The target is a bacterial carrier domain-containing protein: MTREEALAAITKALTETVGSVDGDVTEGTDLVADGMLDSLDSMTFLFELENGLGTKLAAIDEAYEDFRVGALVDIVVQATA

The starting binder is an antibody Fv: VH: QVQLLESGAELARPGASVKLSCKASGYRSPKLQIQWVRQRPGQGLEWIGAILMYKGRTRYSQKFKGKATLTADTSSSTASMQLSSLASEDSAVYYCARYTFDILYWGQGTSVTVSS VL: DIQMTQSPSSLSASLGGKVTITCKANQDINNNLAWYQHKPGKGPRLLIYYGPKLQSGISSRFSGSGSGRDYSFSISNLEPEDAATYYCLQDGRTRLTFGGGTKLEIK

Modelled complex:
Amino acid sequence: MTREEALAAITKALTETVGSVDGDVTEGTDLVADGMLDSLDSMTFLFELENGLGTKLAAIDEAYEDFRVGALVDIVVQATA
Amino acid sequence: QVQLLESGAELARPGASVKLSCKASGYRSPKLQIQWVRQRPGQGLEWIGAILMYKGRTRYSQKFKGKATLTADTSSSTASMQLSSLASEDSAVYYCARYTFDILYWGQGTSVTVSS
Amino acid sequence: DIQMTQSPSSLSASLGGKVTITCKANQDINNNLAWYQHKPGKGPRLLIYYGPKLQSGISSRFSGSGSGRDYSFSISNLEPEDAATYYCLQDGRTRLTFGGGTKLEIK
């Protein structure tokens, strides 16, 4: 999966989680620090992301806390390579 | 260790509905995911669906869409599965299981018997 | 949808022997595969996950191997308590697909 495809999948999962997204989502975005996700919605977001990808993201466990989009893109590209 | 407390065996008539419950005692995280699986007599394991306890997000096997409905009560850490329009092929042992650290922990199973 | 083909469906083996069970996926599953032991009246028990990883507390007599679409599971030095049905599981976390199972009898 390309980085552009991964970004699209992440953006879709975010929209599925919070309903609508104001502003651009880029690899420079931090979904939590920029206020797009709260800490309780982060697991719903990961659930939607894995479902949209059709695969488990093994790098993401219960302790995962890095919601920078670039980091998530790295994980998705690596898991789908 | 998280314990899964499953509801008791069910006997039902064809066309009826039953509701099975699965309580994750000792688990307090909104990150709890509950998976549901069945095994018909002499058959293998079949995945039914999954629910994320926080906000009740669900996924279903295509085979079980319309048959199974998954719900969650986060205040009691209880997931439930309703099976509707029961038929003899729905007689099975039904398991709930939870995710933690990429590991499924399974309950003991709940027997459902559909008799005509 | 992902499909898992598990072979054989049953087998019989002697104490102290070795058995091997295989699972083949219809597409690459990227080591998102686990192996479970299932005995009547109990929930399934995890043995091997994410390809070859041995679960904590599980004997090293159990092993897994493979990649892509083709995965194998072995039990060495068979013991009486190894009599069970074994399943591979494609673990997508939000979607699961089981193999058909292998019933192991110990002579």

The site spans a helical face of the target, including Leu40, Met43, Thr44, Phe47 and Asn51, and a neighbouring loop from Gly54 to Glu62. Numbering is sequential along each chain, and antibody residues are marked heavy-chain or light-chain. All structures and binding changes here are predicted and scored by computer, not measured at the bench. Each variant is compared with the parent sequence, the best design up to that point.

## Three aromatic residues

What happens with heavy-chain p.Tyr27Phe/p.Tyr54Arg/p.Phe101Asn? The original residues respectively hydrogen-bond to target Glu62, rest against Leu40 and graze Glu62.

The variant is expected to reduce affinity and is dropped. It cannot be placed reliably on the target, so contacts offer no explanation, and no single change can be blamed.

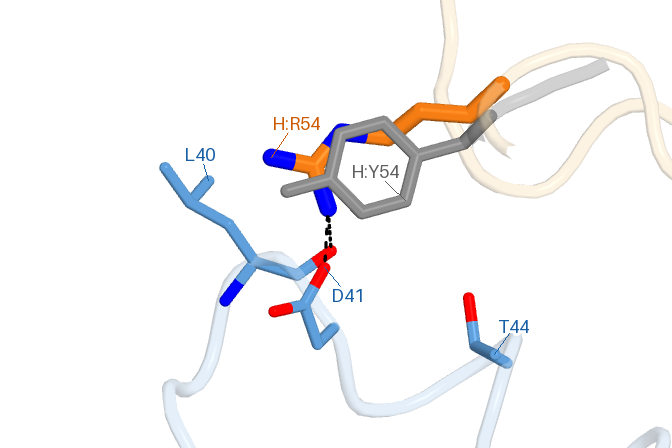
Heavy-chain p.Tyr54Arg near target Leu40, Asp41 and Thr44, with the old side chain gray, the new one orange and the target's residues blue. In every panel, a dashed line is a polar contact in that particular model; the text follows the consensus of the predictions, so the two can differ.

## Proline in CDR-H2

Heavy-chain Arg57 forms a salt bridge with target Glu48, hydrogen-bonds to the backbone of Glu16 and Thr17, and lies against Thr44 and Phe47. What does p.Arg57Pro do?

The modelled interaction gets stronger, and this becomes the parent sequence. Proline keeps only the packing, but backbone hydrogen bonds appear from heavy-chain Thr58 to target Asn51 and from light-chain Gly92 to target Thr55 and Lys56. Light-chain Arg93 loses its salt bridge to target Glu50. The rigid ring may favor a loop shape that seats the whole antibody better.

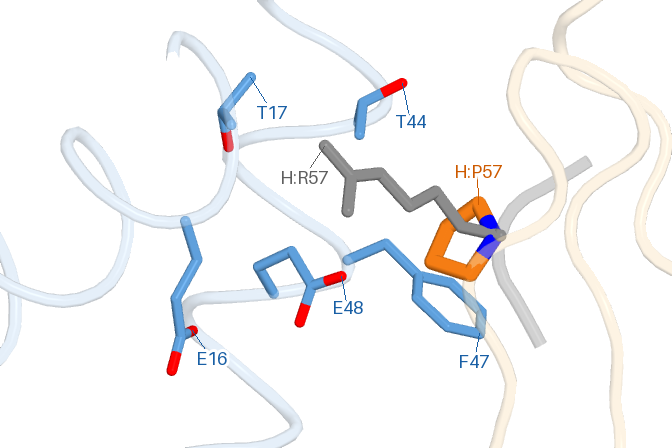
Heavy-chain p.Arg57Pro with target Glu16, Thr17, Thr44, Phe47 and Glu48.

## One positive charge for another

Light-chain Arg93 now only brushes target Gly54, Thr55 and Lys56. Does p.Arg93Lys matter?

It is predicted to be tolerated, without benefit, so the parent sequence stays. Lysine skims target Gly54 and Thr55, apparently trading one marginal contact for another.

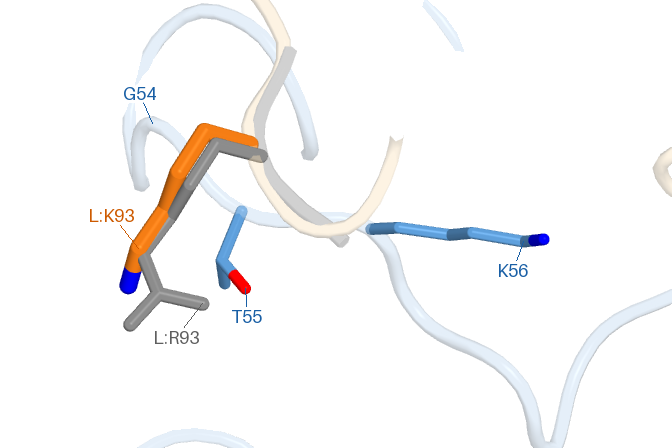
Light-chain p.Arg93Lys beside target Gly54, Thr55 and Lys56.

## CDR-H1 and CDR-L3

What if heavy-chain p.Leu32His accompanies light-chain p.Gly92Leu/p.Arg93Lys? Heavy-chain Leu32 has no stable target contact, while light-chain Gly92 bonds through its backbone to target Thr55 and Lys56, next to the loosely engaged light-chain Arg93.

The predicted effect is positive, and all three are kept. Light-chain Leu92 retains the backbone bond to target Lys56, and light-chain Lys93 hydrogen-bonds to target Thr55. Heavy-chain His32 grazes target Glu62, which gains a bond from heavy-chain Tyr27. Since the lysine alone was neutral, the gain probably needs at least one of the other changes.

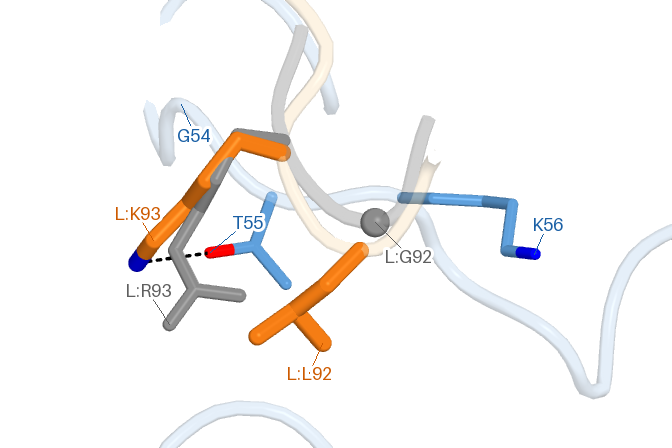
Light-chain p.Gly92Leu/p.Arg93Lys with target Gly54, Thr55 and Lys56.

## Near the target's acidic residues

Heavy-chain Tyr54 leans on target Leu40 and Asp41, heavy-chain Gly56 has no lasting contact, and heavy-chain Thr100 hydrogen-bonds to target Glu62. How does p.Tyr54His/p.Gly56Ser/p.Thr100Asp fare?

It is superior by the score and is carried forward. The histidine still touches target Leu40, hydrogen-bonds to Asp41 and reaches Thr44 through its backbone. Heavy-chain Leu52 and Lys55 also gain contacts, while the serine stays unengaged. A closer fit on the helix may outweigh placing aspartate near the like-charged target Glu62, which loses its bond to heavy-chain Tyr27.

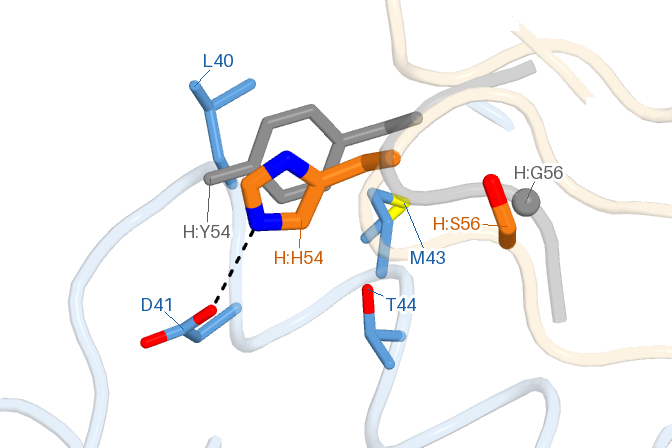
Heavy-chain p.Tyr54His/p.Gly56Ser with target Leu40, Asp41, Met43 and Thr44.

## Threonine in CDR-H1

Heavy-chain Arg28 makes no consistent contact with the target. What comes of p.Arg28Thr?

Predicted affinity is essentially unchanged, and arginine stays. Threonine does not engage the target either, which likely explains the indifference.

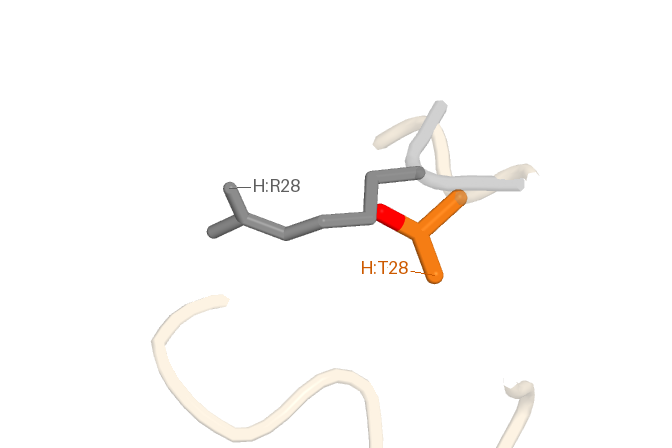
Heavy-chain p.Arg28Thr, with no target residue near enough to draw.

## Where helix meets loop

How about heavy-chain p.Arg59Asn with light-chain p.Asn32Leu/p.Thr94Gln? The arginine contacts target Phe47 and Asn51 and pairs with Glu50. The original asparagine hydrogen-bonds to target Lys56, and the threonine nestles against Glu50, Gly54 and Thr55.

The combination is predicted to be severely damaging and is discarded. No dependable bound arrangement emerges. Lost polar contacts are a plausible cause, but the three effects cannot be separated.

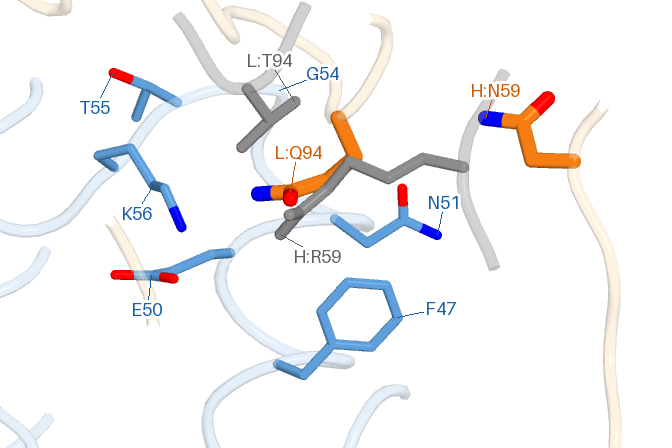
Light-chain p.Thr94Gln and heavy-chain p.Arg59Asn with target Phe47, Glu50, Asn51 and Gly54 to Lys56.

## The first loop of each chain

Heavy-chain Pro30 touches target Leu40, heavy-chain Lys31 touches target Leu40 and Met43, and light-chain Asn32 hydrogen-bonds to target Lys56. What follows from heavy-chain p.Pro30Ile/p.Lys31Thr plus light-chain p.Asn32Glu?

This set is expected to enhance affinity and joins the parent sequence. Isoleucine covers target Leu40, threonine meets Met43, and glutamate forms a salt bridge with Lys56. The charge pairing is an appealing explanation, though the altered hydrophobic packing could also contribute.

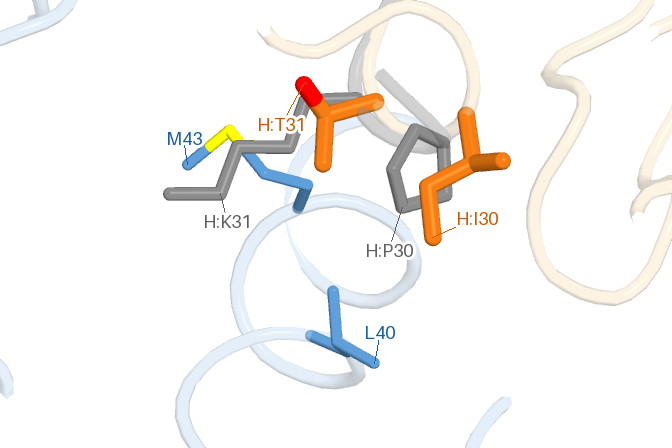
Heavy-chain p.Pro30Ile/p.Lys31Thr against target Leu40 and Met43.

## A methionine and a leucine

Neither heavy-chain Met53 nor Leu104 is in steady contact with the target. Does p.Met53Pro/p.Leu104Asp make a difference?

The modelled interaction gets much stronger, and both changes are kept. Neither new residue engages the target. Elsewhere, heavy-chain Leu52 reaches target Met43, heavy-chain Arg59 bonds to the backbone of target Phe47, and target Lys56 trades a salt bridge with heavy-chain Asp102 for a hydrogen bond with heavy-chain Tyr99. The benefit seems indirect, perhaps through loop shape, and could come from either change.

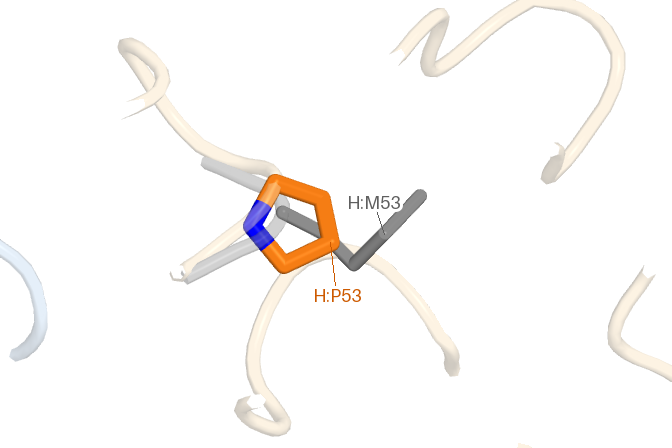
Heavy-chain p.Met53Pro, with no target residue within drawing range.

## Lysine at light-chain 94

Light-chain Thr94 fits against target Glu50, Gly54 and Thr55 and hydrogen-bonds to the Gly54 backbone. What does p.Thr94Lys bring?

The predicted effect is strongly negative, so threonine remains. The variant has no trustworthy placement on the target. A long side chain may not fit here, even with an opposite charge nearby.

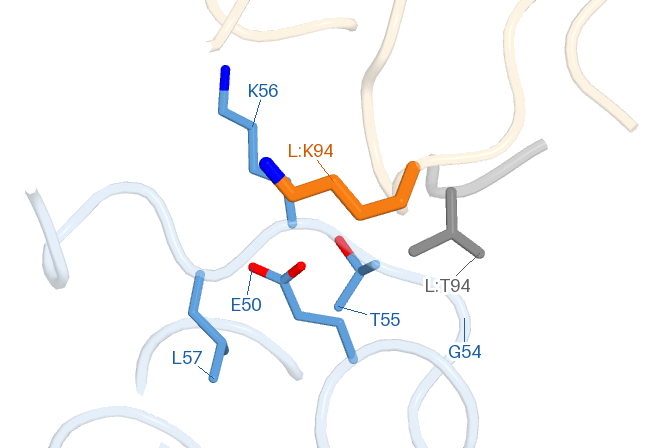
Light-chain p.Thr94Lys overlaid on the parent's pose, with target Glu50 and Gly54 to Leu57.

## Valine at heavy-chain 57

Heavy-chain Pro57 sits on target Thr44, Phe47 and Glu48. How does p.Pro57Val compare?

It is far inferior by the score and is not kept. Valine touches the same residues, so the contacts do not explain the loss. Proline's restraint on the backbone may be what matters.

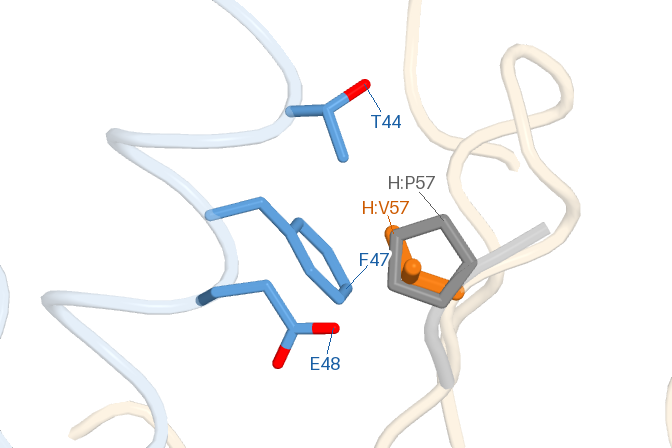
Heavy-chain p.Pro57Val with target Thr44, Phe47 and Glu48.

## Arginine at heavy-chain 57

With its loop since altered, what happens if that same proline on target Thr44, Phe47 and Glu48 reverts through heavy-chain p.Pro57Arg?

The reversal is expected to reduce affinity sharply, and proline stays. Arginine recovers its salt bridge to target Glu48 and its bond to the Glu16 backbone, but heavy-chain Leu52 loses target Met43. Loop geometry again appears to count for more than extra polar contacts.

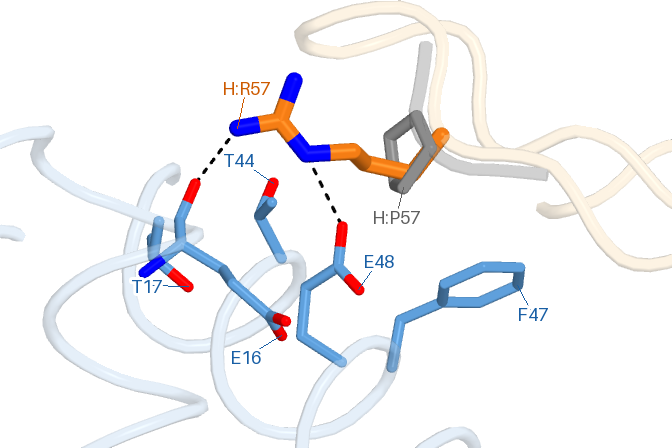
Heavy-chain p.Pro57Arg with target Glu16, Thr17, Thr44, Phe47 and Glu48.

## Alanine in CDR-H3

Heavy-chain Phe101 rests on target Asp61, and its backbone hydrogen-bonds to target Lys56. What is the effect of p.Phe101Ala?

The modelled interaction holds about level, and the parent sequence is retained. The Asp61 contact disappears, as does the bond from heavy-chain Arg59 to target Phe47, but alanine preserves the backbone bond. The ring seems dispensable.

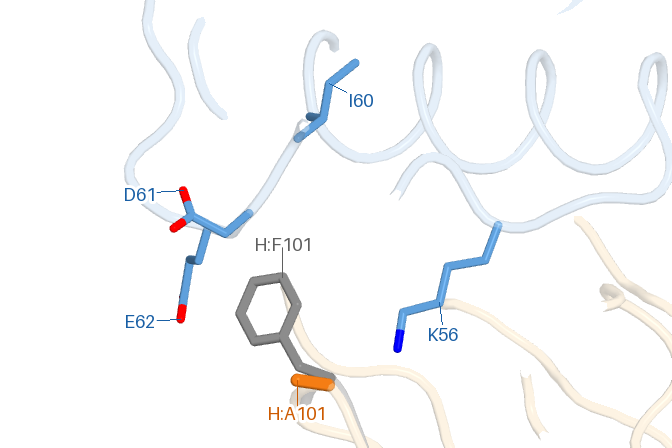
Heavy-chain p.Phe101Ala with target Lys56, Ile60, Asp61 and Glu62.

## Three neutral polar side chains

Heavy-chain Leu52 lies across target Met43, Thr44 and Phe47, heavy-chain Asp100 sits near target Glu62, and light-chain Asp91 pairs with target Lys56. What about heavy-chain p.Leu52Asn/p.Asp100Ser with light-chain p.Asp91Asn?

The modelled interaction gets much weaker, and the variant is set aside. Serine replaces a like-charge encounter with a hydrogen bond to target Glu62. However, heavy-chain Asn52 loses target Met43 while bonding to Thr44, and light-chain Asn91 scarcely reaches target Lys56. Heavy-chain Thr31, Arg59 and Tyr99 also lose contacts. Reduced hydrophobic cover and lost salt bridges probably outweigh the new bonds.

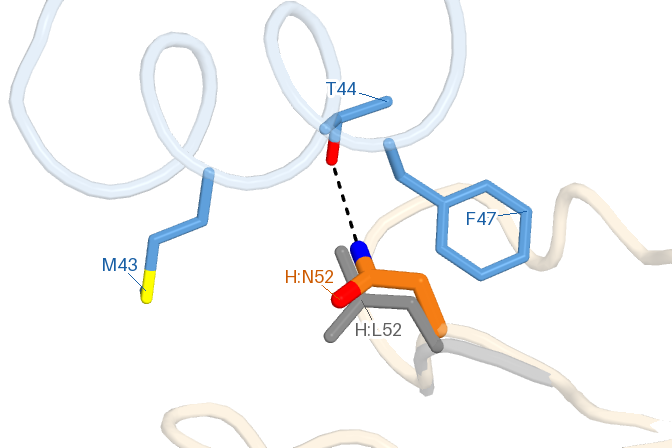
Heavy-chain p.Leu52Asn with target Met43, Thr44 and Phe47.

## Around target Phe47

Heavy-chain Leu52 and Arg59 both press on target Phe47, and the arginine also bonds to target Glu50 and Asn51. How does p.Leu52Val/p.Arg59Tyr turn out?

The pair is predicted to be highly damaging and is not adopted. With no reliable complex to inspect, the reason is uncertain, though valine has less reach and tyrosine cannot form the salt bridge.

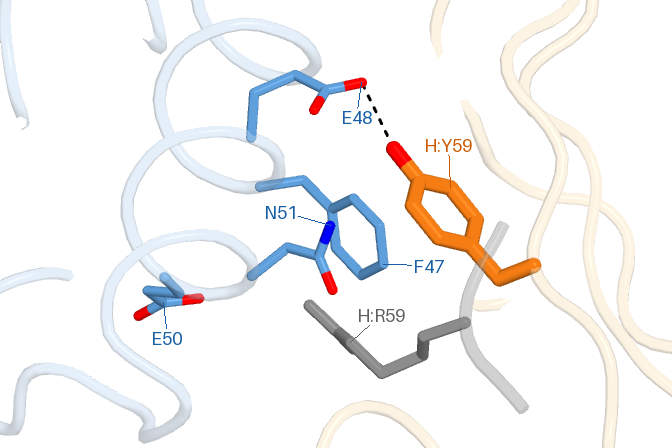
Heavy-chain p.Arg59Tyr with target Phe47, Glu48, Glu50 and Asn51.

## Valine at light-chain 94

Light-chain Thr94 bonds to target Gly54 through both its backbone and its hydroxyl. What happens when p.Thr94Val replaces that hydroxyl with a methyl group?

The change is predicted to be tolerated but brings no gain, so threonine stays. Valine keeps the backbone bond and the packing against target Glu50, Gly54 and Thr55. Given the lysine result and the glutamine-containing variant, compact shape seems more important than the hydroxyl.

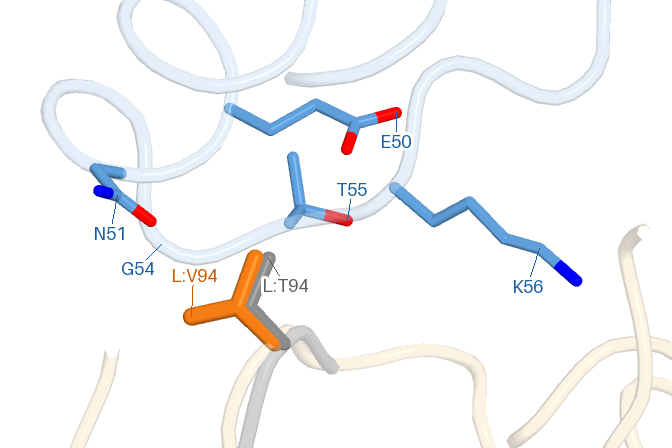
Light-chain p.Thr94Val with target Glu50, Asn51 and Gly54 to Lys56.

## What this target wants

The best design, far superior to the start by the score, is the one completed by heavy-chain p.Met53Pro/p.Leu104Asp: VH: QVQLLESGAELARPGASVKLSCKASGYRSITHQIQWVRQRPGQGLEWIGAILPHKSPTRYSQKFKGKATLTADTSSSTASMQLSSLASEDSAVYYCARYDFDIDYWGQGTSVTVSS VL: DIQMTQSPSSLSASLGGKVTITCKANQDINNELAWYQHKPGKGPRLLIYYGPKLQSGISSRFSGSGSGRDYSFSISNLEPEDAATYYCLQDLKTRLTFGGGTKLEIK

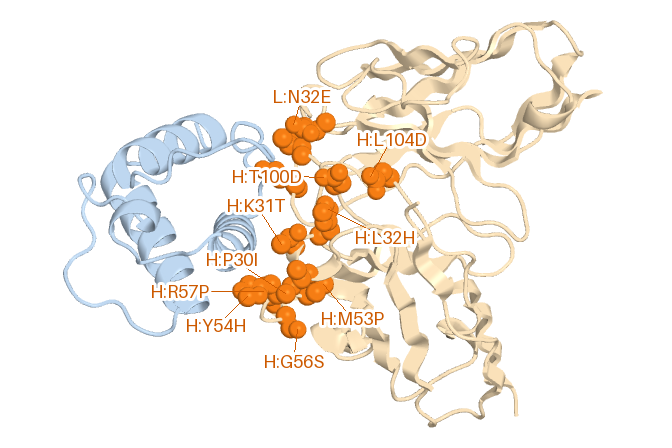
The whole final complex, with the target pale blue, the binder pale orange and side chains that differ from the start as orange spheres.

On the helical face, the predictions favor covering target Leu40, Met43 and Phe47 with heavy-chain Ile30, Thr31 and a hydrophobic Leu52. Polar partners border this patch: heavy-chain His54 and Lys55 for target Asp41, and heavy-chain Arg59 for target Glu50 and Asn51. Evidence for these comes from contacts and combined changes, whereas the preference for proline at heavy-chain 57 is isolated directly. Heavy-chain Pro53 and Asp104 are strongly favored as a pair, despite lacking steady target contacts.

Along the target loop, the predictions favor acidic residues at light-chain 32 and 91 around target Lys56, backbone hydrogen bonds from light-chain 92 and 94, and a small branched side chain at light-chain 94. Heavy-chain 28 and 101 and light-chain 93 appear more permissive.

They argue against long side chains at light-chain 94, against combinations that shrink heavy-chain Leu52 or remove the charged partners of target Glu50 and Lys56, and against replacing heavy-chain Pro57, even with a residue that makes more contacts.